The target is a DUF6855 domain-containing protein from an unclassified Phycicoccus.

Target sequence: MGAGTKDDPWTLRTPPGSGDYTMYRDDDTDPPQLVCQVGSTRLTYDARVIDDLHAWLREQGDWVPLGSADEQKPAKDGTVEAWARSEGNPLGGWYGLRKGYRGRVGMYLPPLLEELGLAEVEHQPRNNRMRAI

Starting nanobody, numbered sequentially: QVQLQESGGGLVQAGGSLRLSCAVSGITSRIYVMYWYRQAPGKQRELVAIIFLGGTADYADSAKGRFTISRDNTKNTVYLQMDNLKPEDTAVYYCNAWTVYGRYWGQGTQVTVSS

The two are predicted to dock like this:
């Protein structure tokens, strides 16, 4: 059980179910950021990504592929990852384009939206999709 | 101004039940997670139960099987049904709401369980 704080983060599993990670909101930043810890790797996202991704998924109206590329490879068009890197999202590509960043929005945000009751997420070994509820 | 108001506390005999409520007002963003905490005299505040917007709940070991958290999203209200109460449950109970932009606390409601 977790409170979503630095000292007591939420525990989540990746969409395939192959890895565990933690997430909390860092209130010491303005705007607030989600801090995602995957093993020894720390990833950050602007916390508004929860609302922004959900709104975008509602506009799609159907299942959307998550995407599998890391920050060093192009994201496939039409995926959550491609949206997260695009100039067309509300932050103009911030969600996955930070220098030195190795995290992926399409890997670590869908399980959170599922836990919050905002989205359905597939849990296959690969090629997972999500849609807004 | 965001306000969280707990109610439903009081004095109850061991083995009894209470239902706590916490109503949230003045908030314009979604409340993604709601919590109950408690603090007994001389003790640290401890997490009792969590409920997510989608209805998934989790509990501290001390509460499992006796307490049930629920929420009414249309009223922005969280509840804690407490059954089979024990003197060890005596504490001030606090609700807490998590949003993208802030984490908000209530003032607390006293629960006292007599033997």
């Amino acid at each position: 059980m977790g409170a979503g704080t630095k000292d007591d983060p939420w525990t989540l599993r990746t969409p395939p179910g192959s890895g565990d990670y933690t997430m909390y909101r860092d209130d010491d930043t303005d705007p607030p950021q989600l801090v995602c810890q995957v093993g020894s790797t720390r990833l950050t996202y602007d916390a508004r990504v929860i609302d922004d991704l959900h709104a975008w998924l509602r506009e799609q109206g159907d299942w959307v592929p998550l995407g599998s590329a890391d920050e060093q490879k192009p994201a496939k068009d039409g995926t959550v990852e491609a949206w997260a890197r695009s100039e067309g999202n509300p932050l103009g590509g911030w969600y996955g384009l930070r220098k030195g960043y190795r995290g992926r929005v399409g890997m670590y945000l869908p399980p959170l939206l599922e836990e919050l009751g905002l989205a359905e997420v597939e849990h296959q070994p690969r090629n997972n999709r999500m849609r807004a509820i | 101004q965001v306000q969280l108001q707990e109610s439903g506390g009081g004095l109850v005999q061991a083995g009894g039940s209470l239902r706590l409520s916490c109503a949230v007002s003045g908030i314009t963003s979604r409340i993604y997670v709601m919590y109950w905490y408690r603090q007994a005299p001389g003790k640290q505040r401890e997490l009792v139960a969590i409920i997510f917007l989608g209805g998934t709940a989790d509990y501290a070991d001390s509460a499992k099987g006796r307490f049930t958290i629920s929420r009414d999203n249309t009223k922005n209200t969280v509840y804690l049904q407490m059954d089979n109460l024990k003197p060890e449950d005596t504490a001030v109970y606090y609700c807490n709401a998590w949003t993208v932009y802030g984490r908000y606390w209530g003032q607390g409601t006293q629960v006292t369980v007599s033997s």

Every structure and every effect on binding described here is computed rather than measured.

The first mutant is Gly54→Asp in the binder's CDR2, where the glycine makes a backbone-to-backbone hydrogen bond with target Leu116. Predicted affinity falls steeply, and we keep the starting design. The mutant cannot be placed reliably on the target; probably such a close backbone approach leaves little room for a side chain.

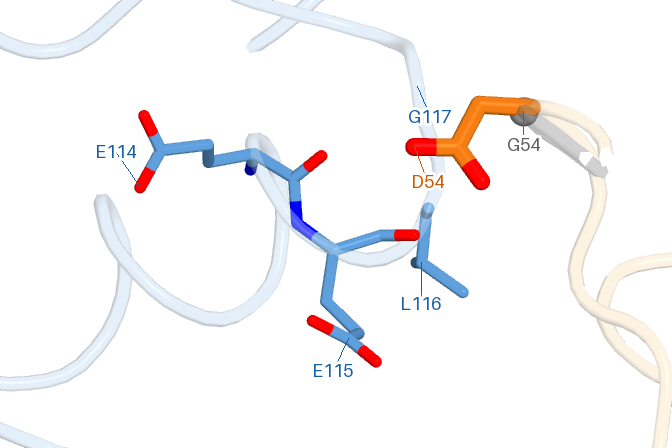
Gly54→Asp overlaid on the starting pose, with the old residue gray, the new one orange and target Glu114 through Gly117 blue. Here and below, any dashes link polar atoms that lie close in one sampled model; some don't hold up in repeat predictions, and the text doesn't count them.

In CDR3, Val100→Phe enlarges a residue that rests against the target's helical Ala47 and Ile50. This is predicted to destabilize the complex severely and is dropped. No dependable binding mode emerges, but a ring may simply be too large for a surface that fits valine.

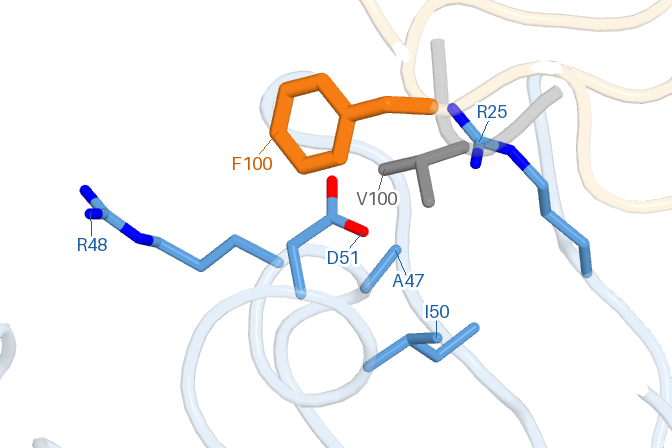
Val100→Phe beside target Arg25, Ala47, Arg48, Ile50 and Asp51.

Arg30→Ala shortens a CDR1 side chain that only grazes target His54 and Leu118. The mutation is expected to reduce affinity, so arginine stays. The mutant's placement is uncertain, and those faint original contacts do not explain the loss.

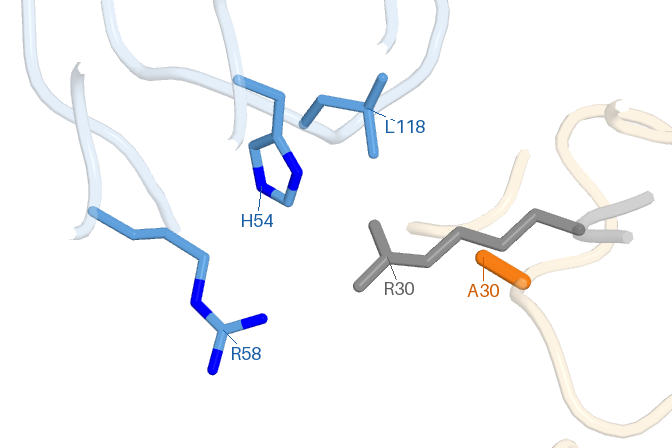
Arg30→Ala near target His54, Arg58 and Leu118.

The next mutant pairs Ile50→Phe in CDR2 with Gly102→Asp in CDR3. The isoleucine lies against target Met1, and the glycine backbone hydrogen-bonds to target Arg25. Predicted affinity hardly moves, and neither is kept. Phenylalanine reaches target Gly2 as well as Met1, while aspartate preserves the backbone bond without forming a salt bridge.

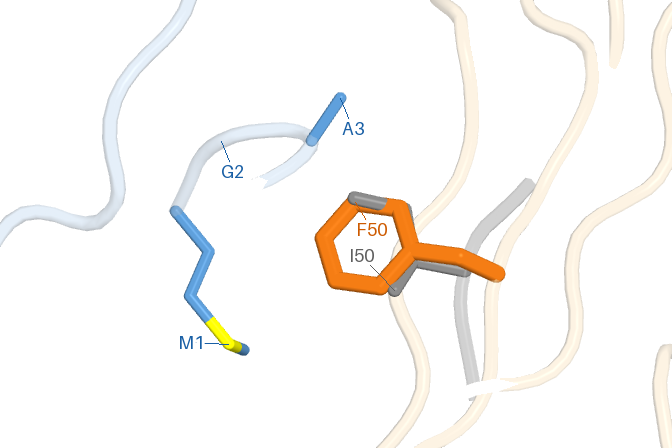
Ile50→Phe with target Met1, Gly2 and Ala3.

Gly102→Ala, on its own, adds a methyl group where the backbone binds target Arg25. It is predicted to stabilize the complex, and this mutant becomes the current lead. The bond persists, and the only new feature is binder Arg103 approaching the like-charged Arg25, hardly an advantage. My guess is that alanine helps by restricting the loop's flexibility with little added bulk.

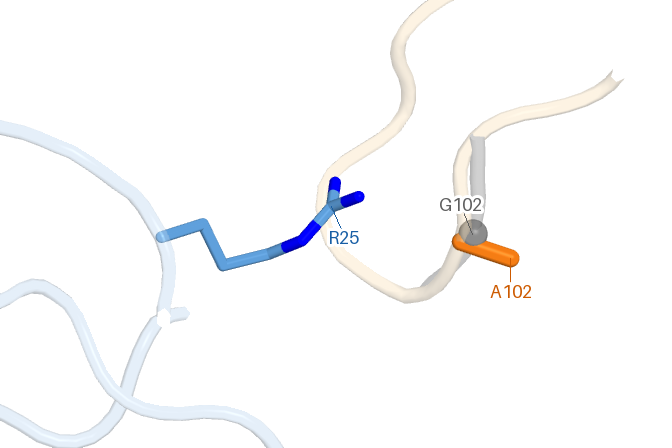
Gly102→Ala next to target Arg25.

Phe52→Tyr and Ala102→Leu come together. In CDR2, Phe52 sits against target Trp10, Glu115 and Leu116, while Ala102 holds the backbone bond to target Arg25. The pair is predicted to be very harmful and is discarded. Tyr52 gains hydrogen bonds to target Glu115 and the Gly2 backbone, and Leu102 keeps its bond. Among other shifts, however, binder residues 33 and 52 lose their packing with target Trp10, and binder Trp98 leaves target Leu34. Leucine's bulk may disturb the fit, though this mutant cannot separate the two mutations.

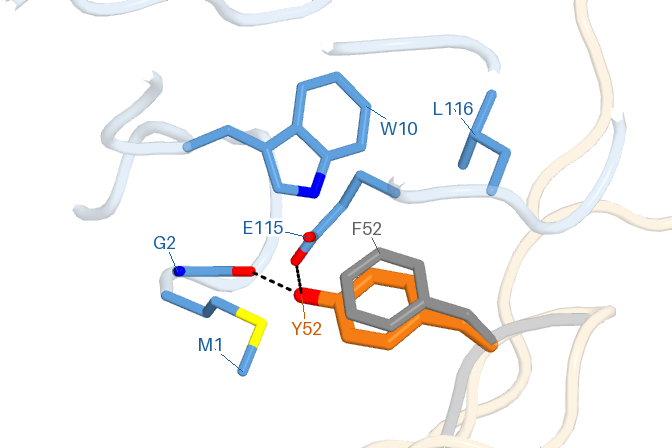
Phe52→Tyr among target Met1, Gly2, Trp10, Glu115 and Leu116.

A triple mutant combines Leu53→Ile in CDR2 with Tyr101→Glu and Arg103→Leu in CDR3. Leu53 brushes target Leu116 and Leu118, Tyr101 leans on target Pro32, and Arg103 hydrogen-bonds to the target's Ala3 backbone while lying near Arg25. Predicted affinity rises, and all three enter the current lead. Ile53 now nestles against both leucines, whereas Glu101 and Leu103 make only glancing contacts. Binder Arg30 and Trp98 gain hydrogen bonds to target His54 and the Gly4 backbone, respectively, although some packing is lost elsewhere. Better hydrophobic fit and relief of repulsion near Arg25 are both plausible causes.

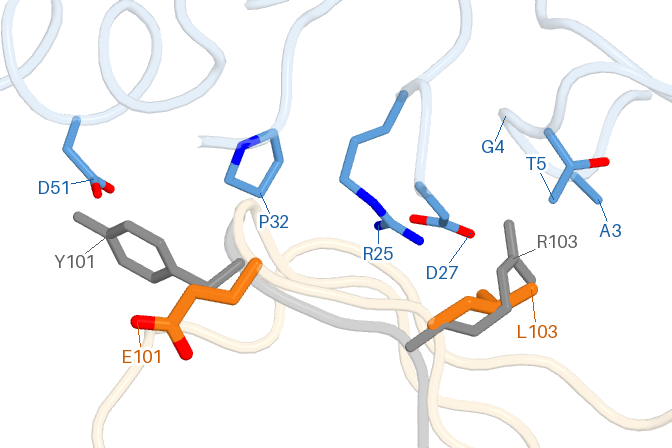
Arg103→Leu and Tyr101→Glu around target Ala3, Thr5, Arg25, Asp27 and Pro32.

Tyr59→Asn alters a CDR2 residue just within reach of target Met1. It is predicted to be harmless, but offers no advantage and is left out. Asn59 has no lasting contact, while binder Tyr35 picks up a hydrogen bond to target Trp10. Position 59 appears peripheral.

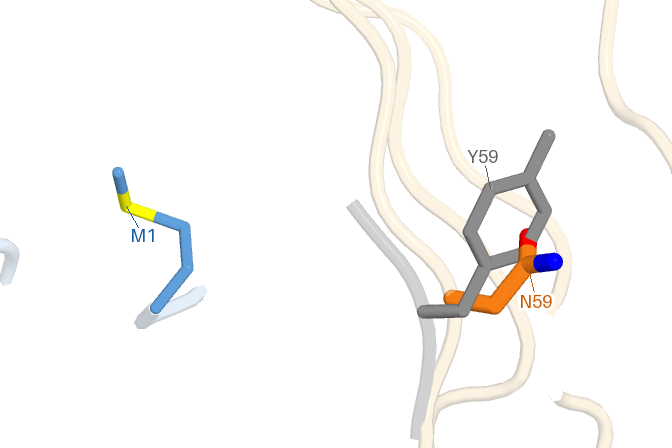
Tyr59→Asn with target Met1.

Arg30→Gly removes the side chain that now hydrogen-bonds to target His54. Predicted affinity falls, so the current lead stands. Glycine makes no persistent contact, and binder Ile53 slips off target Leu116, although binder Val100 gains contact with target Asp51. Taken with the alanine mutant, this suggests that arginine's reach toward the helix matters.

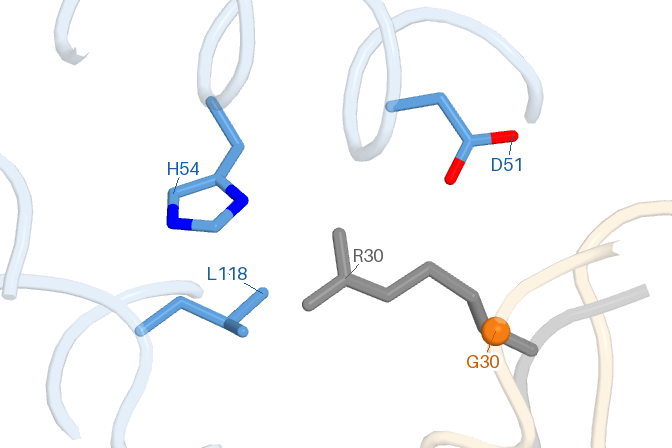
Arg30→Gly near target Asp51, His54 and Leu118.

Thr99→Ser and Leu103→Val trim two CDR3 residues, the first bonded through its backbone to target Arg25, the second skimming target Thr5 and Arg25. Affinity is expected to stay about level, and the pair is not adopted. Val103 settles against target Arg25 and Asp27, and binder Arg30 forms a salt bridge with target Asp51. The backbone bonds from binder residues 99 and 102 disappear, however, so gains and losses may cancel.

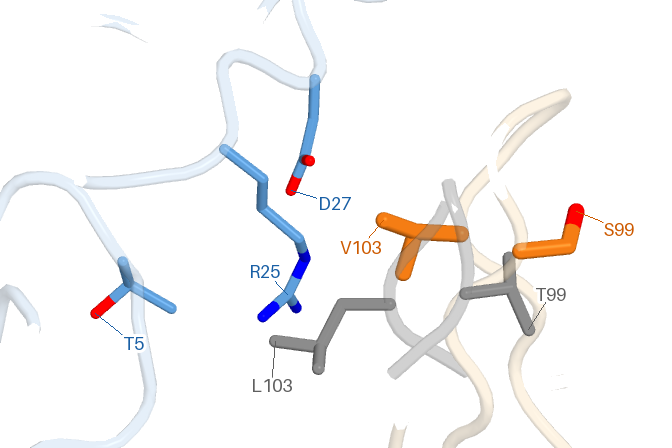
Leu103→Val and Thr99→Ser beside target Thr5, Arg25 and Asp27.

Phe52→His puts a polar ring where phenylalanine contacts target Glu115 and Leu116. The predicted effect is neutral, leaving the current lead unchanged. Histidine keeps both contacts and adds a hydrogen bond to the Glu115 backbone, perhaps offset by binder Val33 parting from target Trp10.

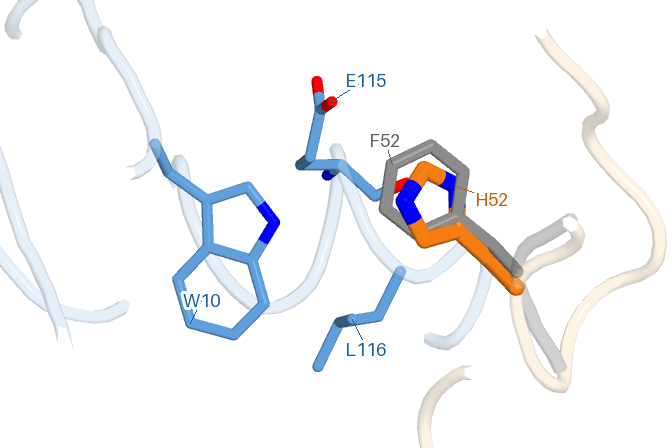
Phe52→His with target Trp10, Glu115 and Leu116.

Asp58→Glu lengthens a CDR2 residue lying against target Met1, and Ala102→Tyr accompanies it at the backbone link to target Arg25. Together they are expected to reduce affinity and are set aside. Both contacts survive, but Glu58 comes close to target Glu115. Repulsion between those acids, bulk at position 102, or both could be responsible.

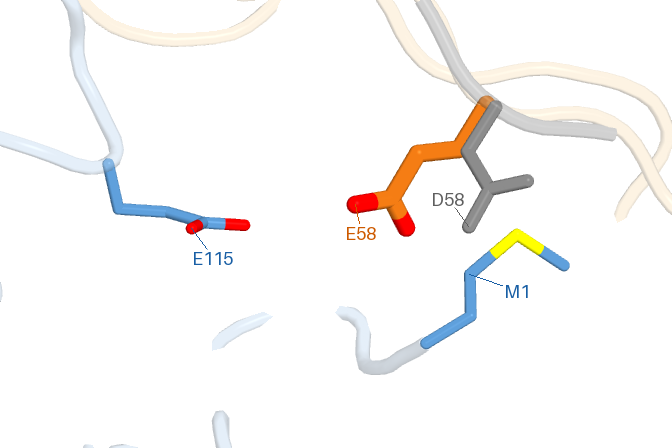
Asp58→Glu near target Met1 and Glu115.

Tyr35→Arg in CDR1 is combined with Gly54→Ala and Asp58→Glu. Tyr35 rests on target Ala3 and hydrogen-bonds to its backbone, Gly54 bonds to target Leu116, and Asp58 touches target Met1. This mutant is predicted to destabilize the complex greatly and goes no further. Without a trustworthy model I cannot apportion the loss, though it fits a need for glycine at 54.

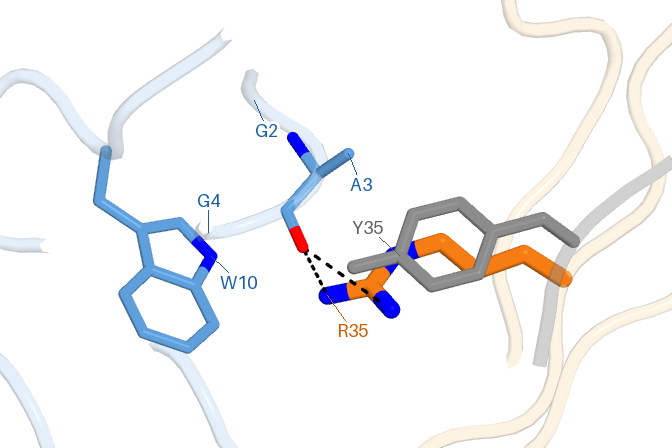
Tyr35→Arg with target Gly2, Ala3, Gly4 and Trp10.

Thr99→Ile and Leu103→Glu revisit the threonine whose backbone binds target Arg25 and the leucine lightly touching target Thr5 and Arg25. Predicted affinity falls sharply, and both are rejected. The binding geometry is unresolved, so crowding by isoleucine or repulsion between glutamate and target Asp27 remains conjecture.

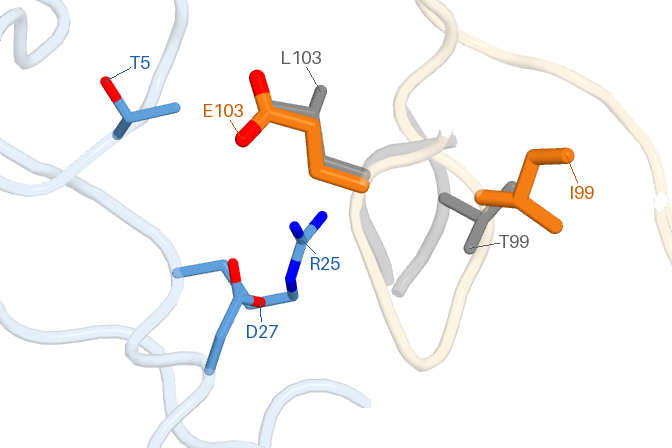
Leu103→Glu and Thr99→Ile overlaid on the current lead's pose, with target Thr5, Arg25 and Asp27.

Tyr32→His is paired with Phe52→Tyr. In CDR1, Tyr32 contacts target Ile50, Asp51, Leu116 and Leu118 and hydrogen-bonds to Asp51; Phe52 lies against target Glu115 and Leu116. The combination is expected to enhance affinity and becomes the current lead. His32 retains the Ile50 contact and the Asp51 bond. Tyr52 keeps its packing, adds target Met1, and hydrogen-bonds to target Trp10, Glu115 and the Gly2 backbone. That network plausibly outweighs the contacts lost, although histidine may contribute too. Tyrosine's acceptance here also casts suspicion on Leu102 in the earlier pairing.

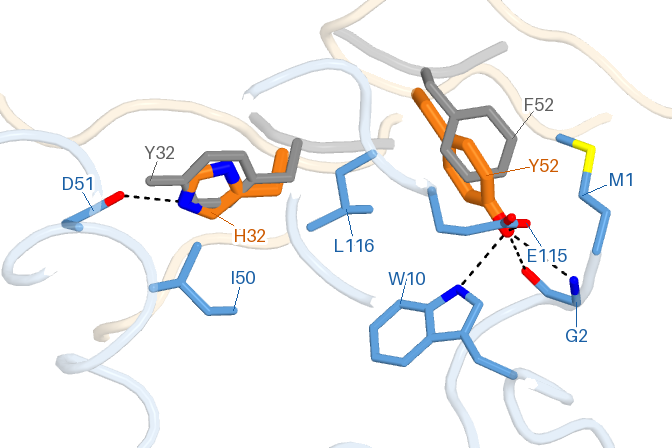
Phe52→Tyr and Tyr32→His among target Met1, Gly2, Trp10, Ile50, Asp51, Glu115 and Leu116.

Glu101→Thr removes a charge at the fringe of target Arg25 and Pro32. It is predicted to be strongly harmful, so glutamate is retained. Threonine only brushes Pro32, and distant contacts loosen: binder Arg30 and His32 lose their packing with target His54 and Ile50, and binder Tyr52 loses its bond to target Glu115. Attraction to Arg25 may help seat the binder, but the local contacts do not explain so large an effect.

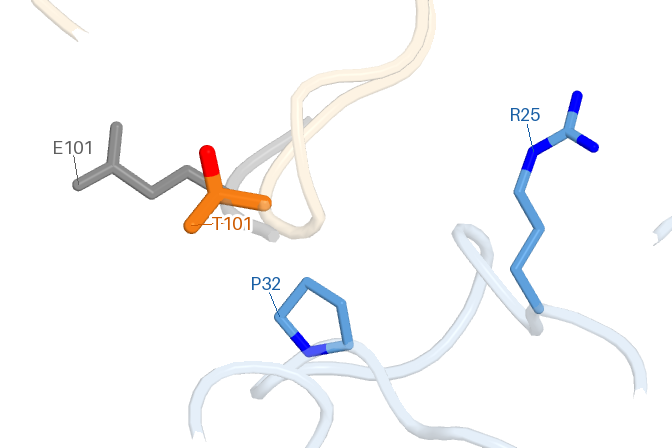
Glu101→Thr beside target Arg25 and Pro32.

Tyr52→Arg, Gly54→Leu and Asp58→Arg all lie in CDR2. Tyr52 bonds to target Gly2, Trp10 and Glu115, Gly54 bonds to target Leu116, and Asp58 contacts target Met1. The trio is expected to reduce affinity drastically and is not kept. No credible arrangement is found. Losing the tyrosine network and crowding position 54 are likely contributors, though neither is isolated here.

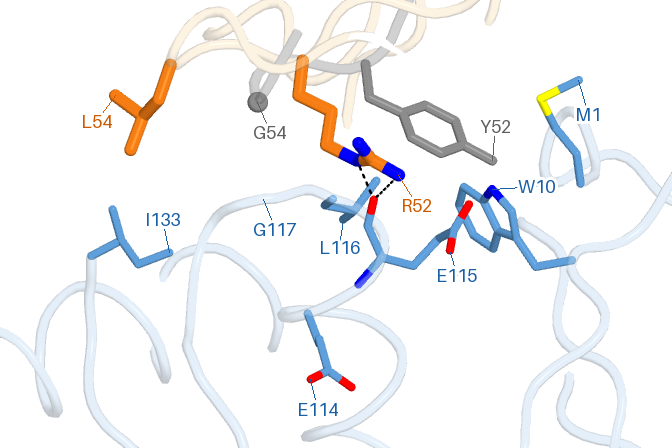
Tyr52→Arg and Gly54→Leu near target Met1, Trp10, Glu114 through Gly117, and Ile133.

The best design overall carries Tyr32→His, Phe52→Tyr, Leu53→Ile, Tyr101→Glu, Gly102→Ala and Arg103→Leu, and its predicted affinity is far above that of the starting nanobody.

Final sequence: QVQLQESGGGLVQAGGSLRLSCAVSGITSRIHVMYWYRQAPGKQRELVAIIYIGGTADYADSAKGRFTISRDNTKNTVYLQMDNLKPEDTAVYYCNAWTVEALYWGQGTQVTVSS

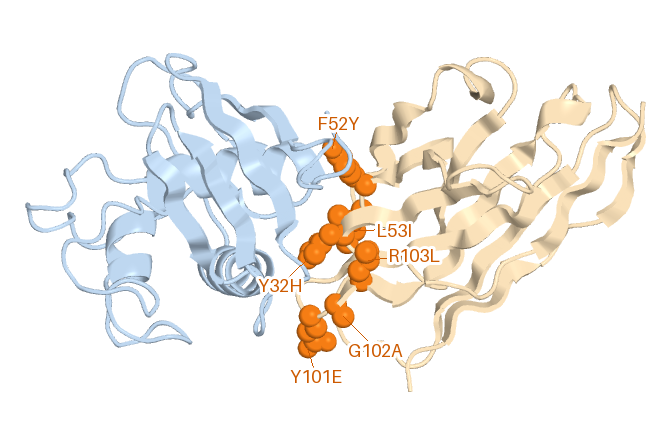
The final complex, with the target pale blue, the binder pale orange and side chains that differ from the start as orange spheres.

Against this target, the predictions favor a CDR2 that bridges the target's N-terminus and its Glu115 to Leu118 stretch. That means a hydrogen-bonding aromatic such as tyrosine at binder position 52, a branched hydrophobe at 53 and glycine at 54. Binder Tyr35 and Ile50 hold target Ala3, while binder Thr56 and Asp58 meet target Met1. Facing the target's Asp51 and His54, the models favor a ring able to hydrogen-bond at 32 and the long arginine at 30.

In CDR3, the favored design lays Trp98 across target Trp10, Arg25, Leu34 and Ile50, and binds Arg25 through the backbones of residues 99, 100 and 102. It has a compact valine at 100, glutamate at 101, alanine at 102 and an uncharged aliphatic residue at 103. The predictions argue against shortening Arg30, placing phenylalanine at 100, exchanging Glu101 for threonine or adding a side chain at 54. Less certainly, since these came only in combinations, they also discourage bulk at 102, arginine at 35 or 52, longer charged residues at 58, and isoleucine at 99 with glutamate at 103.